An exposed leucine marks the site considered here: it sits on a β-strand of the target, a nuclear transport factor 2 family protein from Gammaproteobacteria, where all three binding loops (CDRs) of the starting nanobody meet it. All structures and effects below come from computational prediction, and real binding may differ.

Target sequence: MSKELELAKYYFDLSNTSDFTAIATLFDEKSTFCTRNLDYFIGVKNIMSMQKAHHGSYQKLHWEVTTVEEVKSGVIRFEFDFSGLNKVNELIQFSGIEYVVIRDGIIRHIDIRSA

Starting nanobody: EVQLQASGGGLVQAGGSLRLSCAASGRTRRINIMAWFRQAPGKEREFVTAISRSGDVTSYTDSVKGRFTISRDNAKNTVYLEMNSLKPEDTAVYYCATDDRGEVVVGEKFYDPDYWGQGTQVTVSS

Numbering is sequential along each chain and follows no antibody scheme. The leucine is target Leu91. Binder CDR3 pairs backbone to backbone with it and with target Gln93, while CDR2 reaches across neighbouring strands to target His62. Each round makes replacements in the working design, the best binder so far.

## Round 1

The replacements are p.Ile33Ala, p.Ala50Pro and p.Gly102Tyr. Binder Ile33 (CDR1) rests against target Leu91 and Gln93, while binder Ala50 (CDR2) grazes target Leu91 and binder Gly102 (CDR3) skims target Gln93 to Ser95. The predicted verdict is strongly detrimental. No reliable binding pose emerges. Proline may distort the base of CDR2, or tyrosine may crowd the interface.

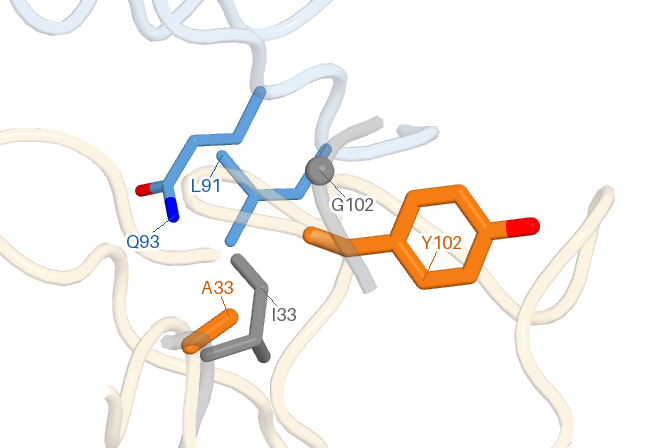
Replacements p.Gly102Tyr and p.Ile33Ala are overlaid on the earlier pose, with old side chains gray, new ones orange, and target Leu91 and Gln93 blue. In every panel, a dashed line is a polar contact in that particular model; the text follows the consensus of the predictions, so the two can differ.

## Round 2

This round combines p.Asn32Lys, p.Asp56Ala and p.Val57Ile. Binder Asn32 hydrogen-bonds to target Gln93, binder Asp56 bonds to target Lys60 and His62 near the like-charged Glu64, and binder Val57 covers target Ser83, Gly84, Leu85 and Leu91. The set merits a look because it improves predicted binding, and it becomes the working design.

Lys32 forms a salt bridge with target Asp81 and a hydrogen bond with target Ser95. Ala56 keeps the backbone bond to target Lys60, and Ile57 extends its cover to target Lys60, Leu61 and His62. Isoleucine's extra carbon plausibly fills this patch better, although no replacement is tested alone.

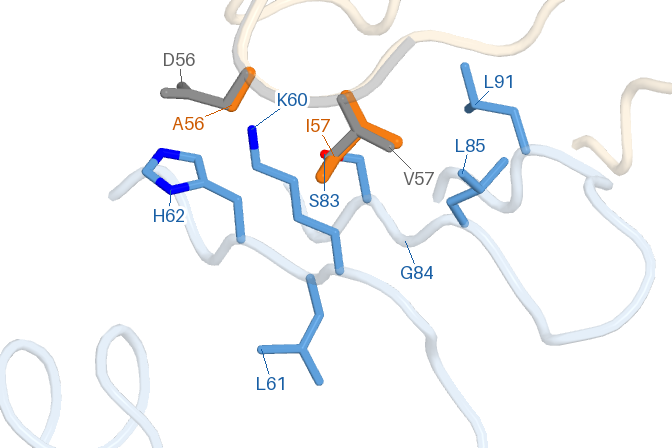
Replacements p.Val57Ile and p.Asp56Ala appear with target Lys60, His62, Leu85 and Leu91.

## Round 3

Replacements p.Ile33Arg and p.Ser52Gly alter two binder residues that lean on target Leu91. Predicted affinity falls far below that of the working design. The variant cannot be placed with confidence. A charge beside the leucine may be unwelcome, and glycine may loosen CDR2.

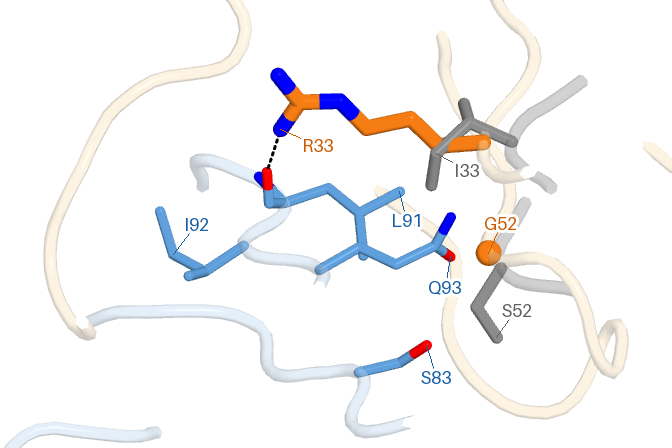
Replacements p.Ile33Arg and p.Ser52Gly appear with target Ser83, Leu91 and Gln93.

## Round 4

Here p.Ile33Tyr and p.Ser52Arg revisit those positions, and p.Arg53Gln replaces the binder's salt-bridge partner for target Asp81. The computed verdict is severely detrimental. The pose is uncertain, but losing the charge pair and crowding arginine into a serine's space are both plausible causes.

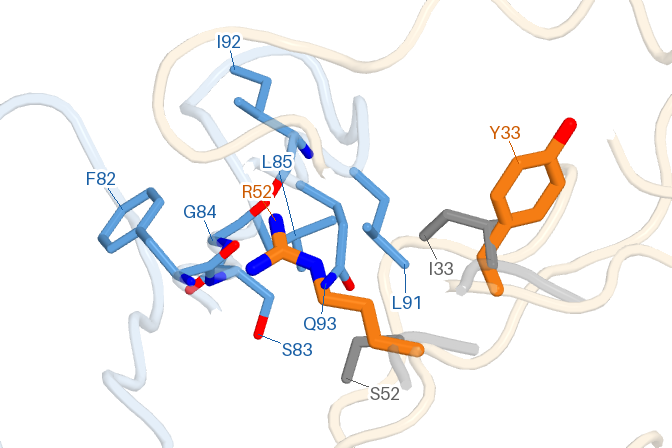
Replacements p.Ile33Tyr and p.Ser52Arg are overlaid on the earlier pose near target Ser83, Leu91 and Gln93.

## Round 5

Replacement p.Ile57Leu changes the side chain spanning target His62 and Leu85, and p.Val106Ser changes the backbone partner of target Leu91. The pair is of interest because it greatly impairs modelled binding. Ser106 adds a hydrogen bond to the target Leu91 backbone, but Leu57 loses target His62 and Leu85, and binder Val104 no longer rests on target Gln93. The added bond apparently cannot offset poorer packing.

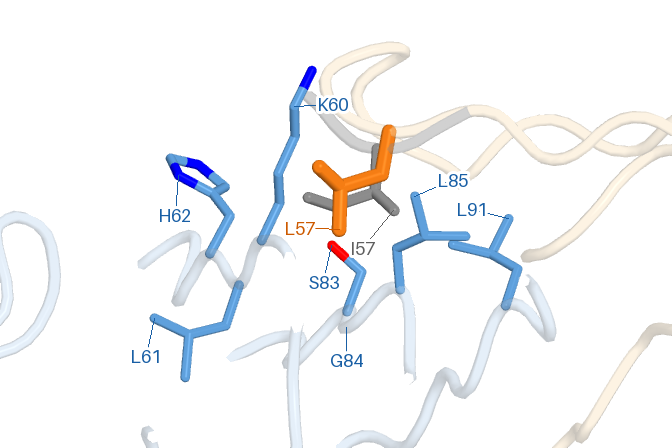
Replacement p.Ile57Leu appears with target Lys60, His62, Leu85 and Leu91.

## Round 6

The replacements are p.Arg53Lys and p.Ser54Arg. Binder Arg53 pairs with target Asp81 and makes a backbone hydrogen bond to target Gln93, while binder Ser54 touches target Glu64. Expected affinity sinks far below the working design's, and no dependable pose is found. Lysine may lack arginine's reach, or binder position 54 may have no room for a long side chain.

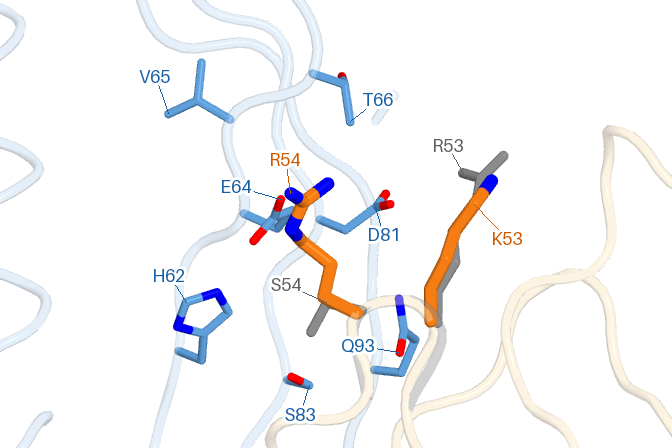
Replacements p.Ser54Arg and p.Arg53Lys are overlaid on the earlier pose near target Glu64, Asp81 and Gln93.

## Round 7

This round pairs p.Ile33Tyr with p.Val106Ile. Binder Ile33 contacts target Leu91 and Gln93, and binder Val106 bonds to that leucine's backbone. The predicted verdict is beneficial, and both are carried forward.

Ile106 keeps the backbone bond, while Tyr33 has no stable target contact. Binder Lys32 settles against target Asp81 and releases target Ser95. These contacts do not explain the gain, though they come with evidence that Tyr33 was probably not the main problem in round 4.

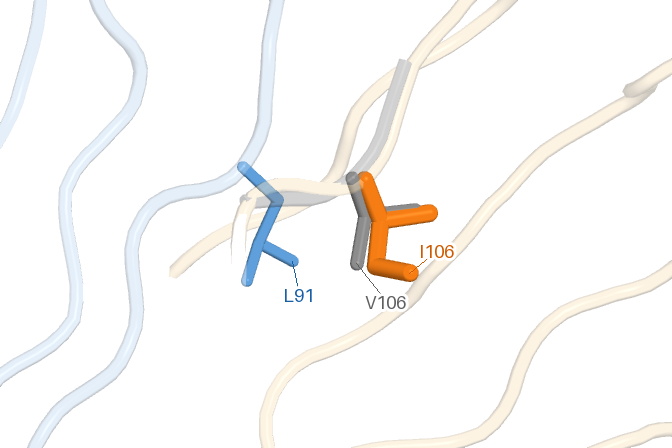
Replacement p.Val106Ile appears with target Leu91.

## Round 8

Replacements p.Ser54Ile and p.Lys109Arg affect a serine lying against target Glu64 and a CDR3 lysine just within reach of target Glu90. They deserve attention because they weaken predicted binding. Ile54 gains target His62 and Arg109 forms a salt bridge with target Glu90, yet binder Ala56 and Ile57 both lose that histidine. The new contacts may displace more useful ones.

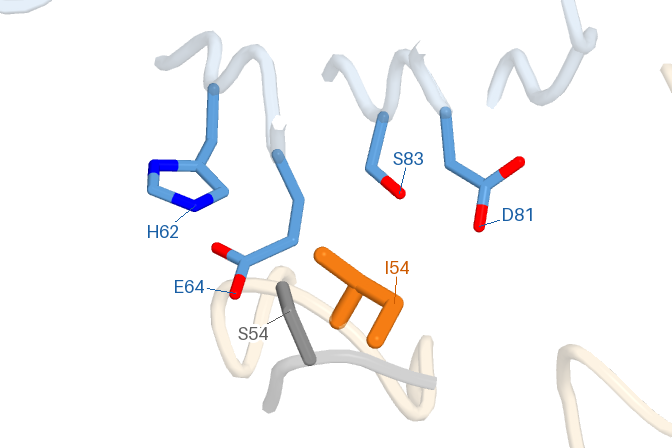
Replacement p.Ser54Ile appears with target His62, Glu64, Asp81 and Ser83.

## Round 9

The replacements are p.Ala56Glu and p.Glu103Asp. Binder Ala56 meets target Lys60 and His62, while binder Glu103 pairs with target Arg36 and touches target Phe94. Computed affinity stays about level, so the working design is unchanged. Glu56 keeps alanine's contacts, and the shorter Asp103 keeps the salt bridge but loses the phenylalanine. Both positions seem tolerant, unless opposing effects cancel.

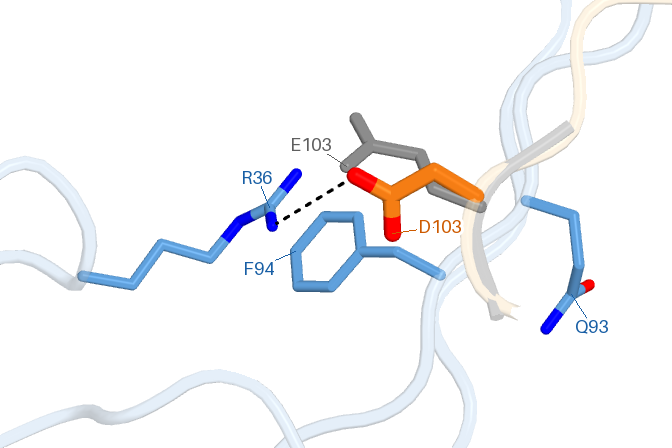
Replacement p.Glu103Asp appears with target Arg36, Gln93 and Phe94.

## Round 10

Here p.Ser59Asp replaces a hydrogen-bond partner of the target Asn89 backbone, and p.Gly102Arg replaces the glycine skimming target Gln93 to Ser95. The modelled verdict is strongly detrimental, with no trustworthy pose. Aspartate cannot donate a hydrogen bond as serine does, and arginine may not fit in place of glycine; either could be responsible.

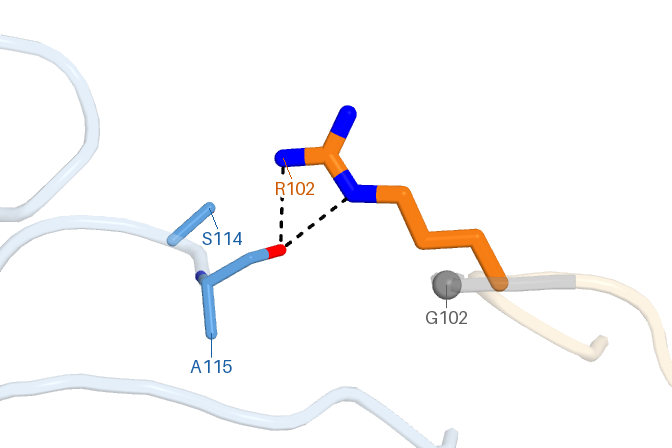
Replacement p.Gly102Arg appears with target Ser114 and Ala115.

## Round 11

Replacement p.Ser52Phe enlarges a residue in light contact with target Ser83 and Leu91, while p.Ile57Ser shrinks the one covering the patch around target His62 and Leu85. The pair is notable for sharply impairing expected binding. The pose is unresolved, possibly because phenylalanine obstructs the approach and serine leaves the patch bare.

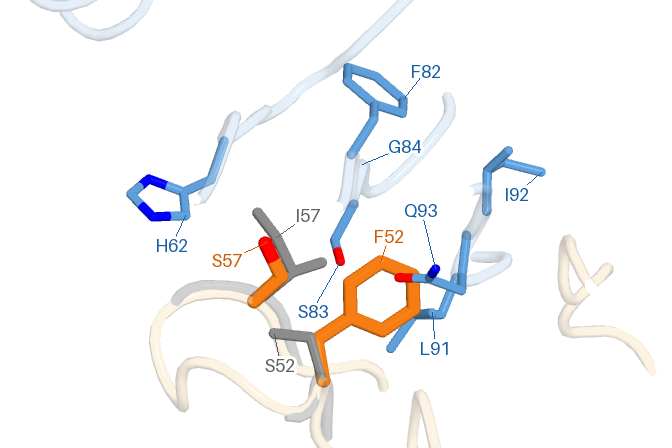
Replacements p.Ile57Ser and p.Ser52Phe are overlaid on the earlier pose near target His62, Ser83 and Leu91.

## Round 12

Replacement p.Ile57Arg returns to that patch, alongside p.Val105Ile, where the valine lies over target Glu90 and Ile92. Predicted affinity drops far beneath the working design's, and no convincing complex results. Burying a charge at binder position 57 seems a likelier cause than the conservative change at 105, but the two are not separated.

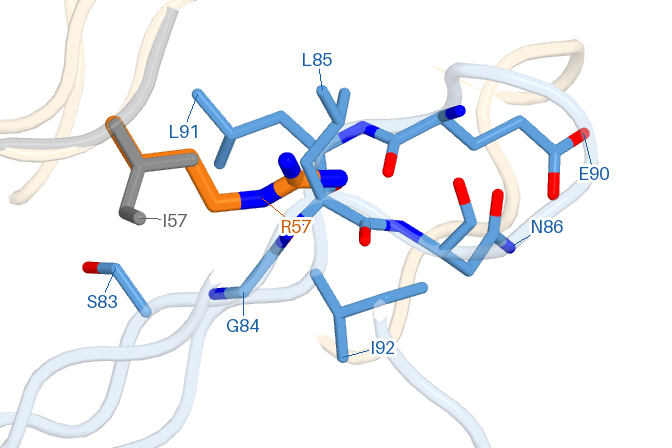
Replacement p.Ile57Arg is overlaid on the earlier pose near target Ser83, Leu85 and Leu91.

## Round 13

The replacements are p.Lys32Arg, p.Ser59Gly and p.Ile106Tyr, whose old residues engage target Asp81, the Asn89 backbone and the Leu91 backbone, respectively. The computed verdict is heavily detrimental. Without a reliable pose the cause is open, though glycine removes a hydrogen-bonding hydroxyl and tyrosine may disturb the strand pairing.

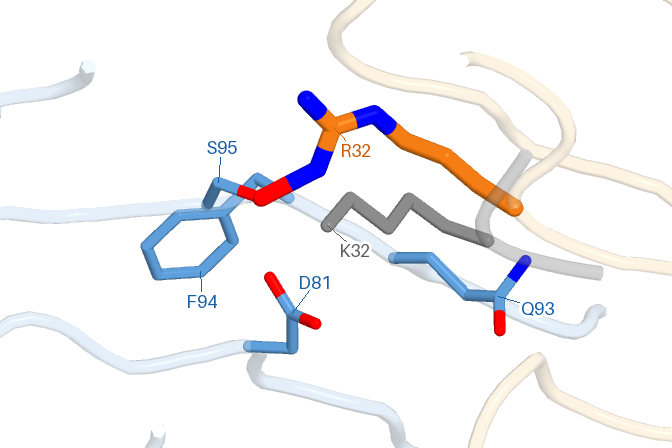
Replacement p.Lys32Arg appears with target Asp81, Gln93, Phe94 and Ser95.

## Round 14

Replacement p.Lys32Asn reverts the lysine paired with target Asp81, and p.Val105Arg replaces the valine over target Glu90 and Ile92. The pair is worth examining because it improves predicted binding, and it enters the working design.

Arg105 keeps both contacts and adds a salt bridge to target Glu90. Asn32 and binder Arg53 regain hydrogen bonds to target Gln93, binder Ser52 closes on target Leu91, and binder Glu103 leaves target Phe94. Arginine plausibly suits position 105 because its aliphatic stem can cover the isoleucine while its tip meets the acid, although the reversion may also contribute.

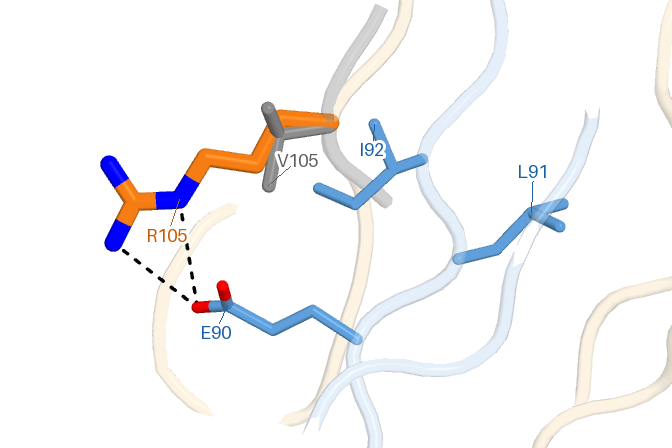
Replacement p.Val105Arg appears with target Glu90, Leu91 and Ile92.

## Round 15

This round combines p.Ala50Met, p.Val104Arg and p.Ile106Asn. Binder Ala50 grazes target Leu91, while binder Val104 and Ile106 hold target Gln93 and Leu91, respectively, through backbone bonds and packing. Modelled affinity falls far below the working design's.

Met50 stays marginal, but Arg104 and Asn106 lose their backbone bonds and the pose shifts. Binder Glu108 now pairs with target Leu91, and binder Arg53 loses its salt bridge to target Asp81. Removing two strand-favouring, β-branched residues probably lets CDR3 slip out of register.

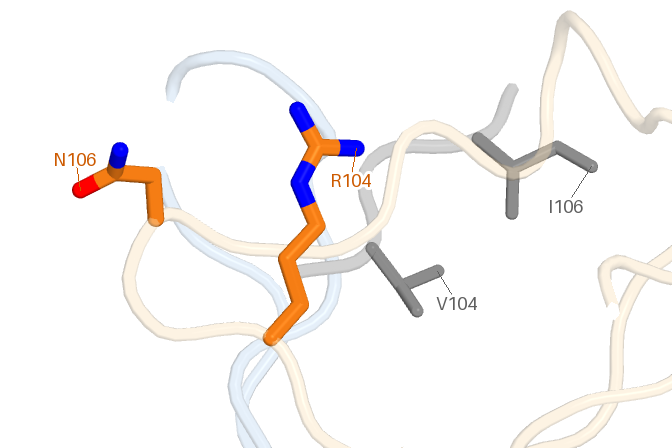
Replacements p.Ile106Asn and p.Val104Arg appear with the old binder laid onto the new pose and no target residue near enough to draw.

## Round 16

Replacement p.Ile57Leu recurs at the patch around target His62, now with p.Thr58Val, whose threonine only brushes target Leu85. The pair is instructive because it impairs predicted binding. Val58 remains peripheral, while Leu57 loses target His62, Leu85 and Leu91. Together with round 5, this suggests that leucine's branching fits the patch less well than isoleucine's.

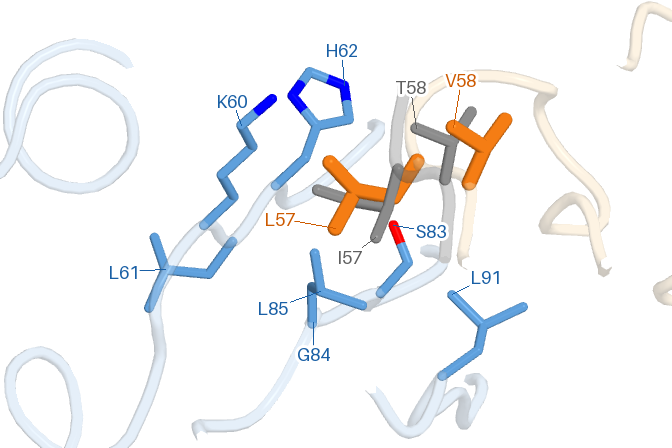
Replacements p.Ile57Leu and p.Thr58Val appear with target Lys60, His62, Leu85 and Leu91.

## Resulting design

The best design is that of round 14, which differs from the start by p.Ile33Tyr, p.Asp56Ala, p.Val57Ile, p.Val105Arg and p.Val106Ile. It is predicted to bind far better than the starting nanobody, through a confidently modelled interface.

Final sequence: EVQLQASGGGLVQAGGSLRLSCAASGRTRRINYMAWFRQAPGKEREFVTAISRSGAITSYTDSVKGRFTISRDNAKNTVYLEMNSLKPEDTAVYYCATDDRGEVRIGEKFYDPDYWGQGTQVTVSS

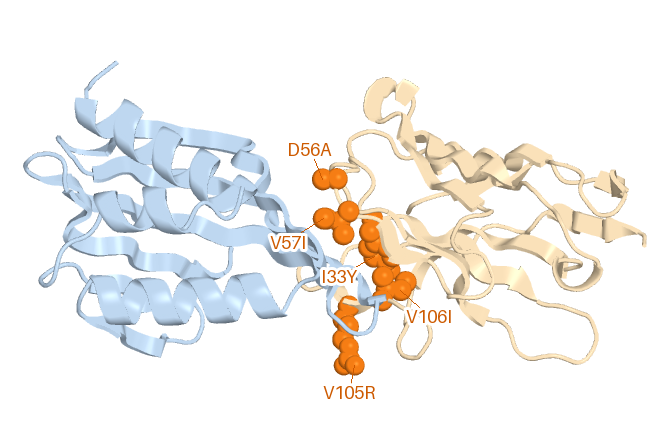
The final complex is shown with the target pale blue, the binder pale orange and side chains that differ from the start as orange spheres.

The predictions favour a binder that pairs a strand with target Leu91 to Gln93 and covers the adjacent sheet. In CDR3, this means β-branched hydrophobic residues at binder positions 104 and 106, arginine at 105 facing target Glu90, and an acid at 103 facing target Arg36. In CDR2, they favour Ile57 on the patch around target His62 and Leu85, Arg53 against target Asp81, Ser59 at the target Asn89 backbone, and small residues at 52 and 54. Binder position 56 appears to accept alanine or glutamate, and CDR1 does best with Asn32 and Tyr33.

The predictions disfavour leucine, serine or arginine at binder position 57, polar or bulky residues at 104 and 106, and large side chains at 52, 54 and 102. Because every round changes several residues, each preference remains an inference.